# An antibody Fv against a sigma 54 modulation protein

A loop tryptophan, flanked by two leucines, was the most distinctive residue of this site on the sigma 54 modulation protein / S30EA ribosomal protein from unclassified Candidatus Accumulibacter. The site also took in several strands and part of a helix. All structures and outcomes here were computational predictions, and binding was never measured.

Target sequence: MRMKIQIQIQVISLPRAAALRRHASAQIKAALLRFPDIVESVSVQLSDITGPDRGGVDKLCRTVIRFRHSALWLIEELGSDMHQVIDRAANRVQECVSRQASCRPT

Starting antibody Fv: VH: EVQLVESGGGLVQPGGSLRLSCAASGFTYSDSDAHWVRQAPGKGLEWVASIGYSGSSTSYADSVKGRFTISADTSKNTAYLQMNSLRAEDTAVYYCARYVFDPTTFEISYYWGQGTLVTVSS VL: DIQMTQSPSSLSASVGDRVTITCRASQSIGNALAWYQQKPGKAPKLLIYSASSLQSGVPSRFSGSRSGTDFTLTISSLQPEDFATYYCQQLFYPPLTFGQGTKVEIK

Binder residues carry the prefix H: for the heavy chain or L: for the light chain, while target residues, such as that tryptophan, W73, carry none. Numbering is sequential along each chain. Each variant made one replacement in the parent, the best design up to that point, and was compared with it.

## CDR-L3 and the heavy-chain loops

Replacing F with L at position L:92, in CDR-L3, gave a variant that scored far below the parent. The phenylalanine had rested against W73 and the helix residues R99, Q100 and C103, with a backbone hydrogen bond to Q100. Leucine kept only the packing against Q100, suggesting that it could not span loop and helix as the broad ring had.

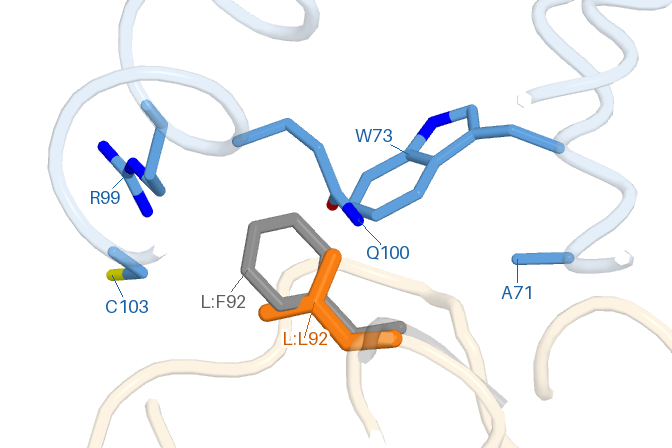
F to L at position L:92, with the old side chain in gray, the new one in orange and target residues, including W73, R99, Q100 and C103, in blue. Throughout, dashed lines are the polar contacts of just the one model drawn; only those that persist from model to model count as bonds in the text.

In CDR-H3, P to V at position H:103 scored level with the parent and was not kept. The proline's backbone had hydrogen-bonded to Q10, whereas valine only grazed Q8, Q10 and S43. That bond appeared to be dispensable.

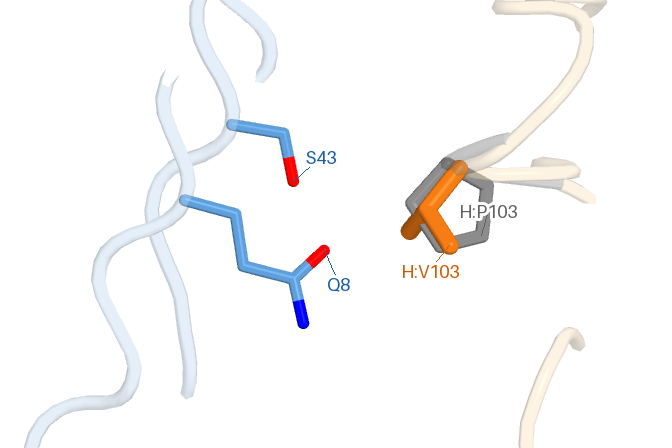
P to V at position H:103, beside target Q8 and S43.

G to K at position H:52, in CDR-H2, made no appreciable difference in silico. Glycine had offered a backbone hydrogen bond to S70. Lysine formed a salt bridge with E40, hydrogen-bonded to the backbones of F67 and S70, and lay against R68. However, its charge sat near the similarly positive R66, and packing was lost between H:D33 and S70 and between L:F92 and R99. Gains and costs may have cancelled, and glycine stayed.

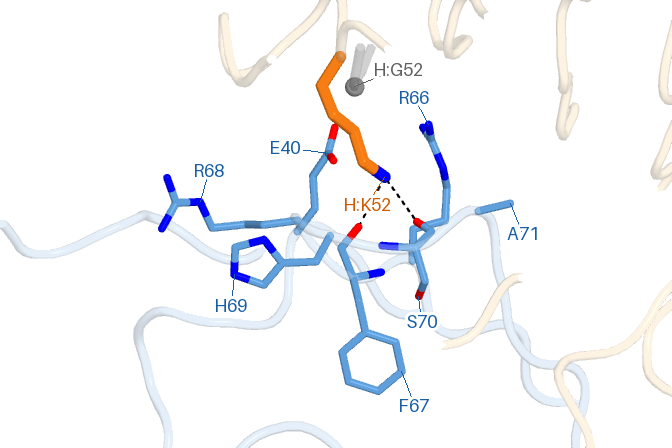
G to K at position H:52, among target E40, R66, F67, R68 and S70.

The variant with F to V at position L:92 underperformed the parent in silico. Valine preserved the W73 contact and the backbone hydrogen bond to Q100, but gave up the packing on R99, Q100 and C103. Its loss was milder than leucine's, possibly because it held on to the tryptophan and that bond.

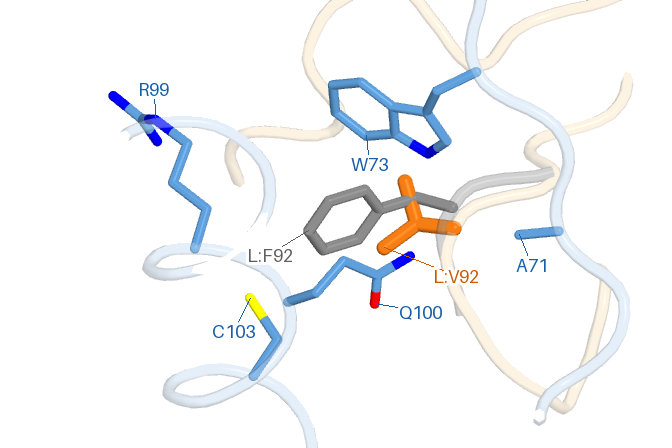
F to V at position L:92, with target W73, R99, Q100 and C103.

With S to N at position H:32, in CDR-H1, the design roughly matched the parent. Serine had only brushed R66, and asparagine found no lasting partner, so little was at stake and the parent stood.

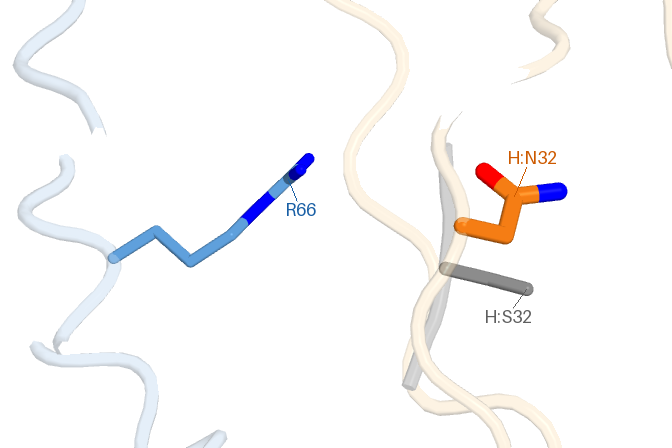
S to N at position H:32, near target R66.

S to W at position H:54, in CDR-H2, also scored on a par with the parent and was set aside. Both residues made only glancing contact with E40. A large hydrophobic ring generally helps when it has a surface to cover, and this one apparently found none.

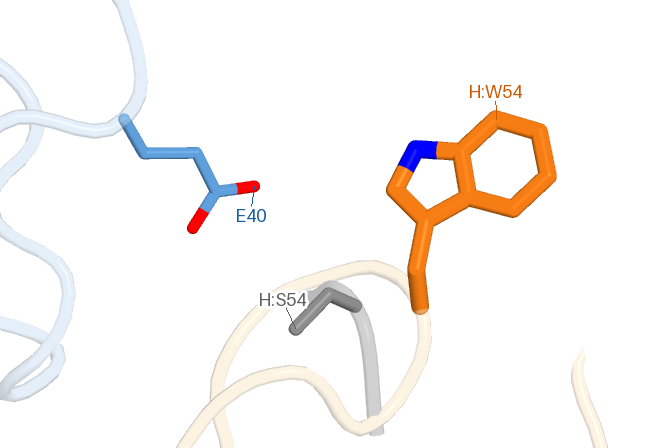
S to W at position H:54, near target E40.

Y to E at position L:93, in CDR-L3, underperformed in silico by a wide margin. Tyrosine had lain against H69, C103, R104 and P105, of which glutamate retained only C103. L:F92 also lost its packing on Q100, although H:S57 gained contact with H69. Glutamate formed no salt bridge with R104, so the replacement seemed to surrender aromatic surface without any return on its charge.

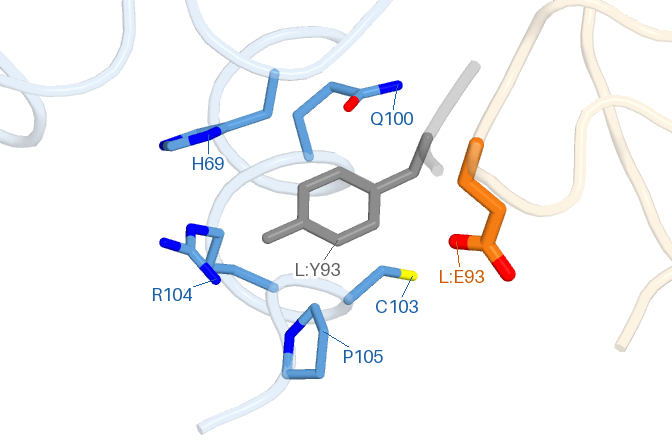
Y to E at position L:93, with target H69, C103, R104 and P105.

Next along the loop, P to Y at position L:94 scored below the parent. Proline had packed against H69, and tyrosine touched both H69 and S70, so the contacts did not explain the decline.

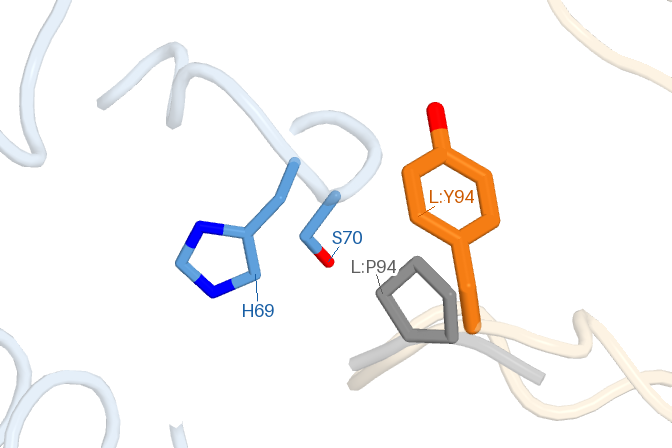
P to Y at position L:94, beside target H69 and S70.

## CDR-H3 and the light-chain loops

The CDR-H3 replacement F to L at position H:101 scored far below the parent. Phenylalanine had covered S43 and V64 on the target's strands. With leucine, the complex could not be modelled reliably, leaving no new contacts to interpret. The flat ring may have helped seat the loop on the strands.

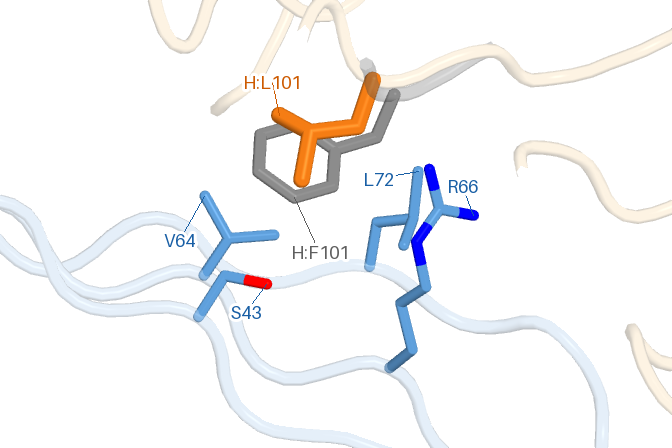
F to L at position H:101, with target S43, V64, R66 and L72.

Y to K at position H:99, in the same loop, scored about the same as the parent. Tyrosine had made marginal contact with R66, while lysine hydrogen-bonded to the backbone of S70. A new hydrogen bond often just replaces one with water, which could explain the tie. Tyrosine was retained.

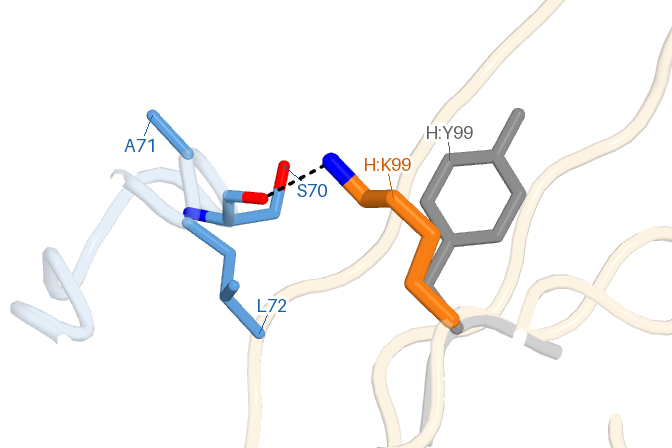
Y to K at position H:99, near target S70, A71 and L72.

G to D at position L:30, in CDR-L1, outperformed the parent in silico. Glycine had scarcely reached W73. Aspartate packed against R92 and C96 on the helix and formed a salt bridge with R92, while L:S50 in CDR-L2 gained a hydrogen bond to the backbone of L74. The benefit plausibly came from placing a complementary charge at a nearly unused position. This variant became the parent.

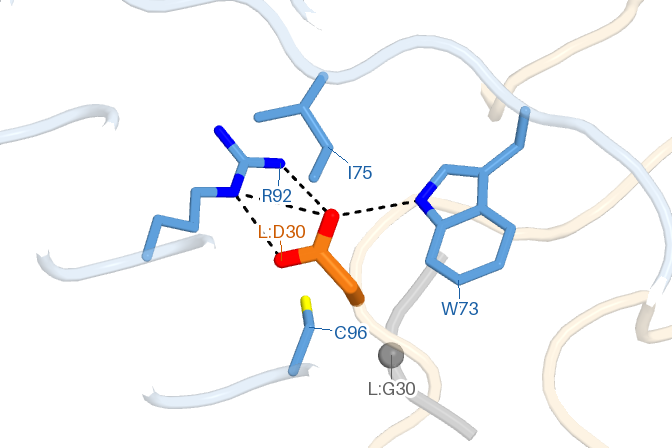
G to D at position L:30, with target W73, R92 and C96.

On that background, Y to Q at position H:99 scored below the parent. Both side chains merely skimmed L72, and the variant even added packing of H:F101 on L72 and H:I108 on V64. Nothing in these contacts accounted for the result.

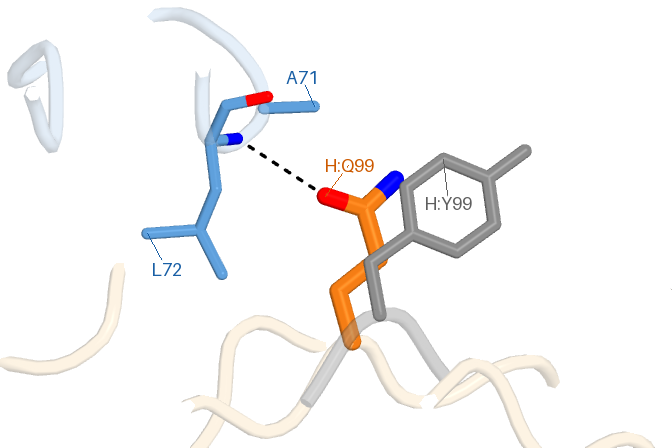
Y to Q at position H:99, near target A71 and L72.

A variant carrying Y to P at position L:93 underperformed in silico. In this parent, tyrosine had leaned on Q100, C103 and R104, whereas proline held no stable contact. The hydrogen bonds from L:S50 to L74 and from L:F92 to Q100 also disappeared. As with glutamate, removing the ring was a likely cause, and proline's constrained backbone may have disturbed its neighbors too.

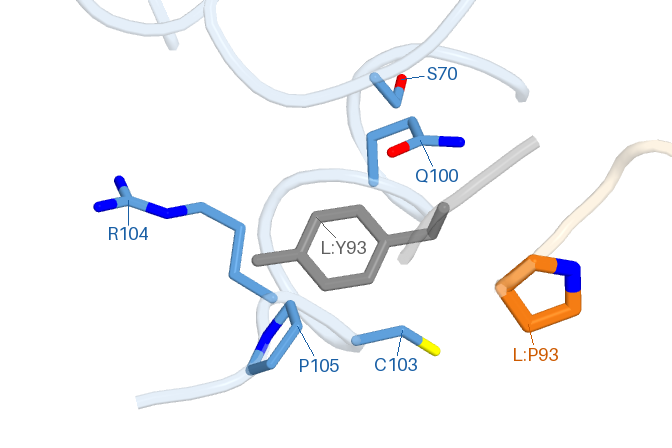
Y to P at position L:93, with target Q100, C103 and R104.

## The strand face and the helix

In CDR-H2, G to R at position H:52 scored above the parent. Glycine had no persistent target contact in this background. Arginine formed a salt bridge with E40 and packed along R66 and R68, despite the like charge of R66. Lysine had also reached E40 without a net gain, so the salt bridge alone seemed insufficient. Arginine's flat guanidinium group may have fitted better against the target's arginines, though the two replacements were tested in different parents. H:R52 was carried forward alongside L:D30.

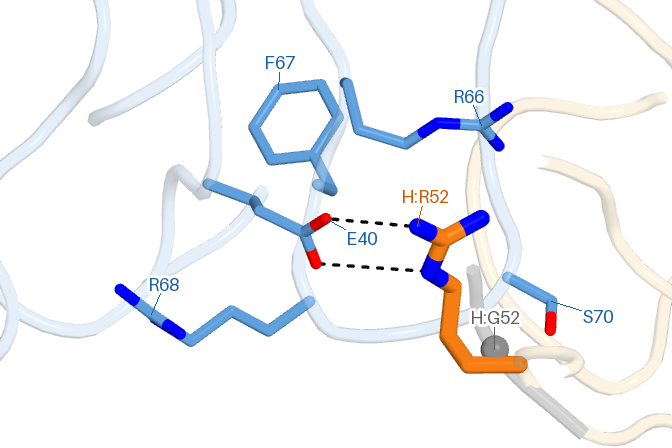
G to R at position H:52, among target E40, R66 and R68.

F to Y at position L:92 underperformed the new parent in silico. Tyrosine kept the W73 contact and the backbone hydrogen bond to Q100, but no longer packed against R99 or Q100. Elsewhere, H:R52 gained a bond to the S70 backbone and L:Y93 reached P105, while H:D33, H:F106 and H:I108 lost packing on S70, L74 and W73, respectively. An aromatic ring was evidently not enough, perhaps because the added hydroxyl fitted poorly beside the helix.

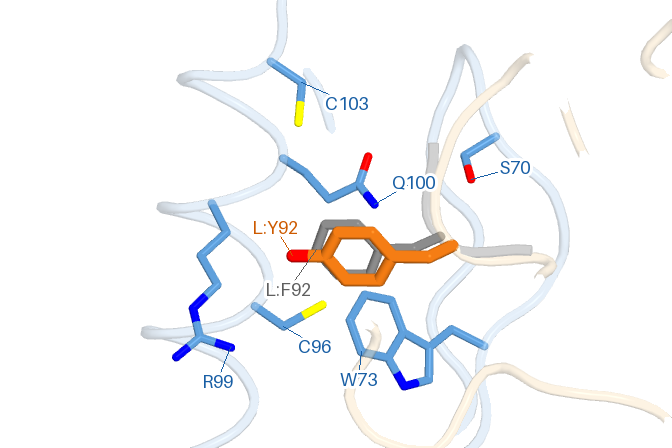
F to Y at position L:92, with target W73, R99 and Q100.

Changing F to L at position H:106, in CDR-H3, left the variant scoring far below the parent. Phenylalanine had spread across S43, V44, Q45, R62, V64 and L74. Leucine kept all but L74 and made a backbone hydrogen bond to R62. Farther away, W73 lost its packing with H:I108 and its hydrogen bond with L:D30, and L:S28 left R99, although L:D30 gained a salt bridge to R99 and L:F92 reached C103. A looser fit around W73 and L74 may have contributed, but these mixed changes only partly explained so large a drop.

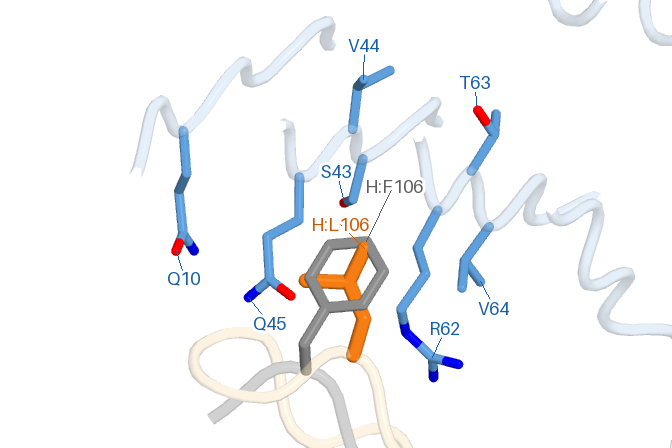
F to L at position H:106, with target S43, V44, Q45, R62 and V64.

## The target loop around H69

Tried in the parent containing L:D30 and H:R52, P to Y at position L:94 scored about even. Here proline had only grazed S70. Tyrosine packed against H69 and S70 and made a main-chain hydrogen bond with H69. H:Y99 and L:L91 gained contacts with A71, while H:D33 lost packing on S70 and L:D30 on W73. The replacement was not kept, but its contrast with the earlier decline suggested that its effect depended on the surrounding design.

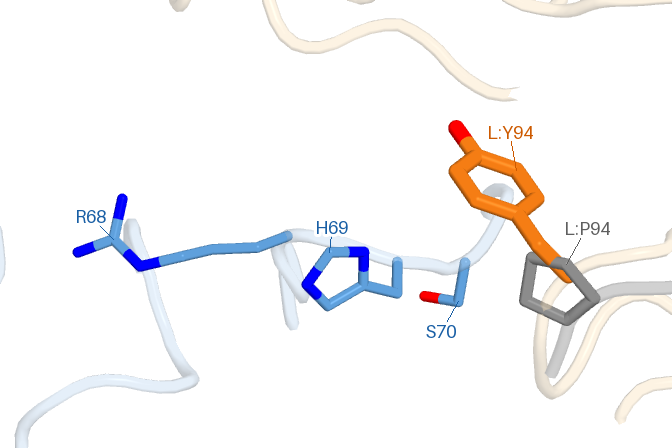
P to Y at position L:94, beside target R68, H69 and S70.

P to K at position L:94 neither outperformed nor underperformed the parent in silico, and proline remained. In place of proline's slight touch on S70, lysine packed against H69 and made the same main-chain bond as tyrosine. H:Y99 and L:L91 again engaged A71, and H:R52 bonded to the S70 backbone as H:D33 lost its S70 packing. With either side chain, extra contacts along this loop brought no predicted advantage.

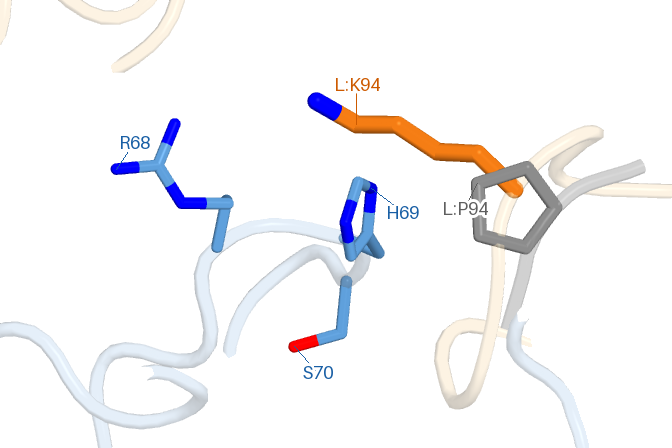
P to K at position L:94, beside target R68, H69 and S70.

## The whole interface

The best design combined G to D at position L:30 with G to R at position H:52. It scored far above the starting Fv, and its interface was predicted with confidence.

Final sequence: VH: EVQLVESGGGLVQPGGSLRLSCAASGFTYSDSDAHWVRQAPGKGLEWVASIRYSGSSTSYADSVKGRFTISADTSKNTAYLQMNSLRAEDTAVYYCARYVFDPTTFEISYYWGQGTLVTVSS VL: DIQMTQSPSSLSASVGDRVTITCRASQSIDNALAWYQQKPGKAPKLLIYSASSLQSGVPSRFSGSRSGTDFTLTISSLQPEDFATYYCQQLFYPPLTFGQGTKVEIK

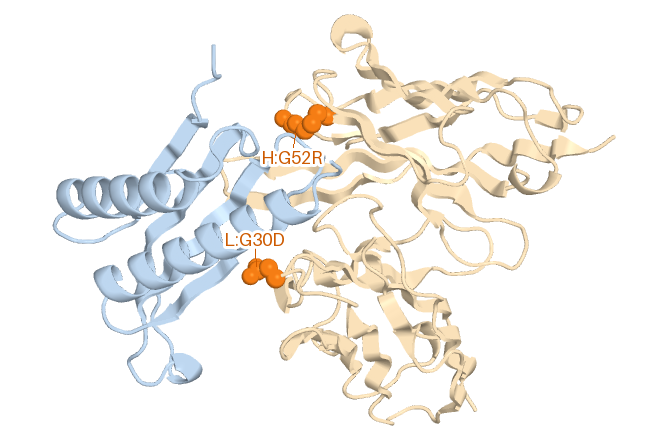
The final complex, with the target in pale blue, the binder in pale orange and the replaced side chains L:D30 and H:R52 as orange spheres.

The predictions favored a binder with aromatic rings on both the strands and the helix. On the strands, they preferred phenylalanine to leucine at H:101 and H:106, covering the surface around S43 and V64 and extending to L72 and L74. On the helix side, they preferred phenylalanine at L:92, joining W73 to R99 and Q100, and tyrosine at L:93, against C103 and R104. H:I108, L:A32 and L:S50 also lined the tryptophan's loop, and H:D31 and H:D33 paired with R66, although none of these was varied.

Around that core, the predictions favored charged side chains where glycines had left room: aspartate at L:30, facing R92, and arginine at H:52, facing E40. They gave no reward for the replacements at H:32, H:54, H:99, H:103 or L:94, even when new contacts appeared. The changes they argued against most consistently were adding a hydroxyl at L:92 and trading any of the core rings for a smaller or charged side chain.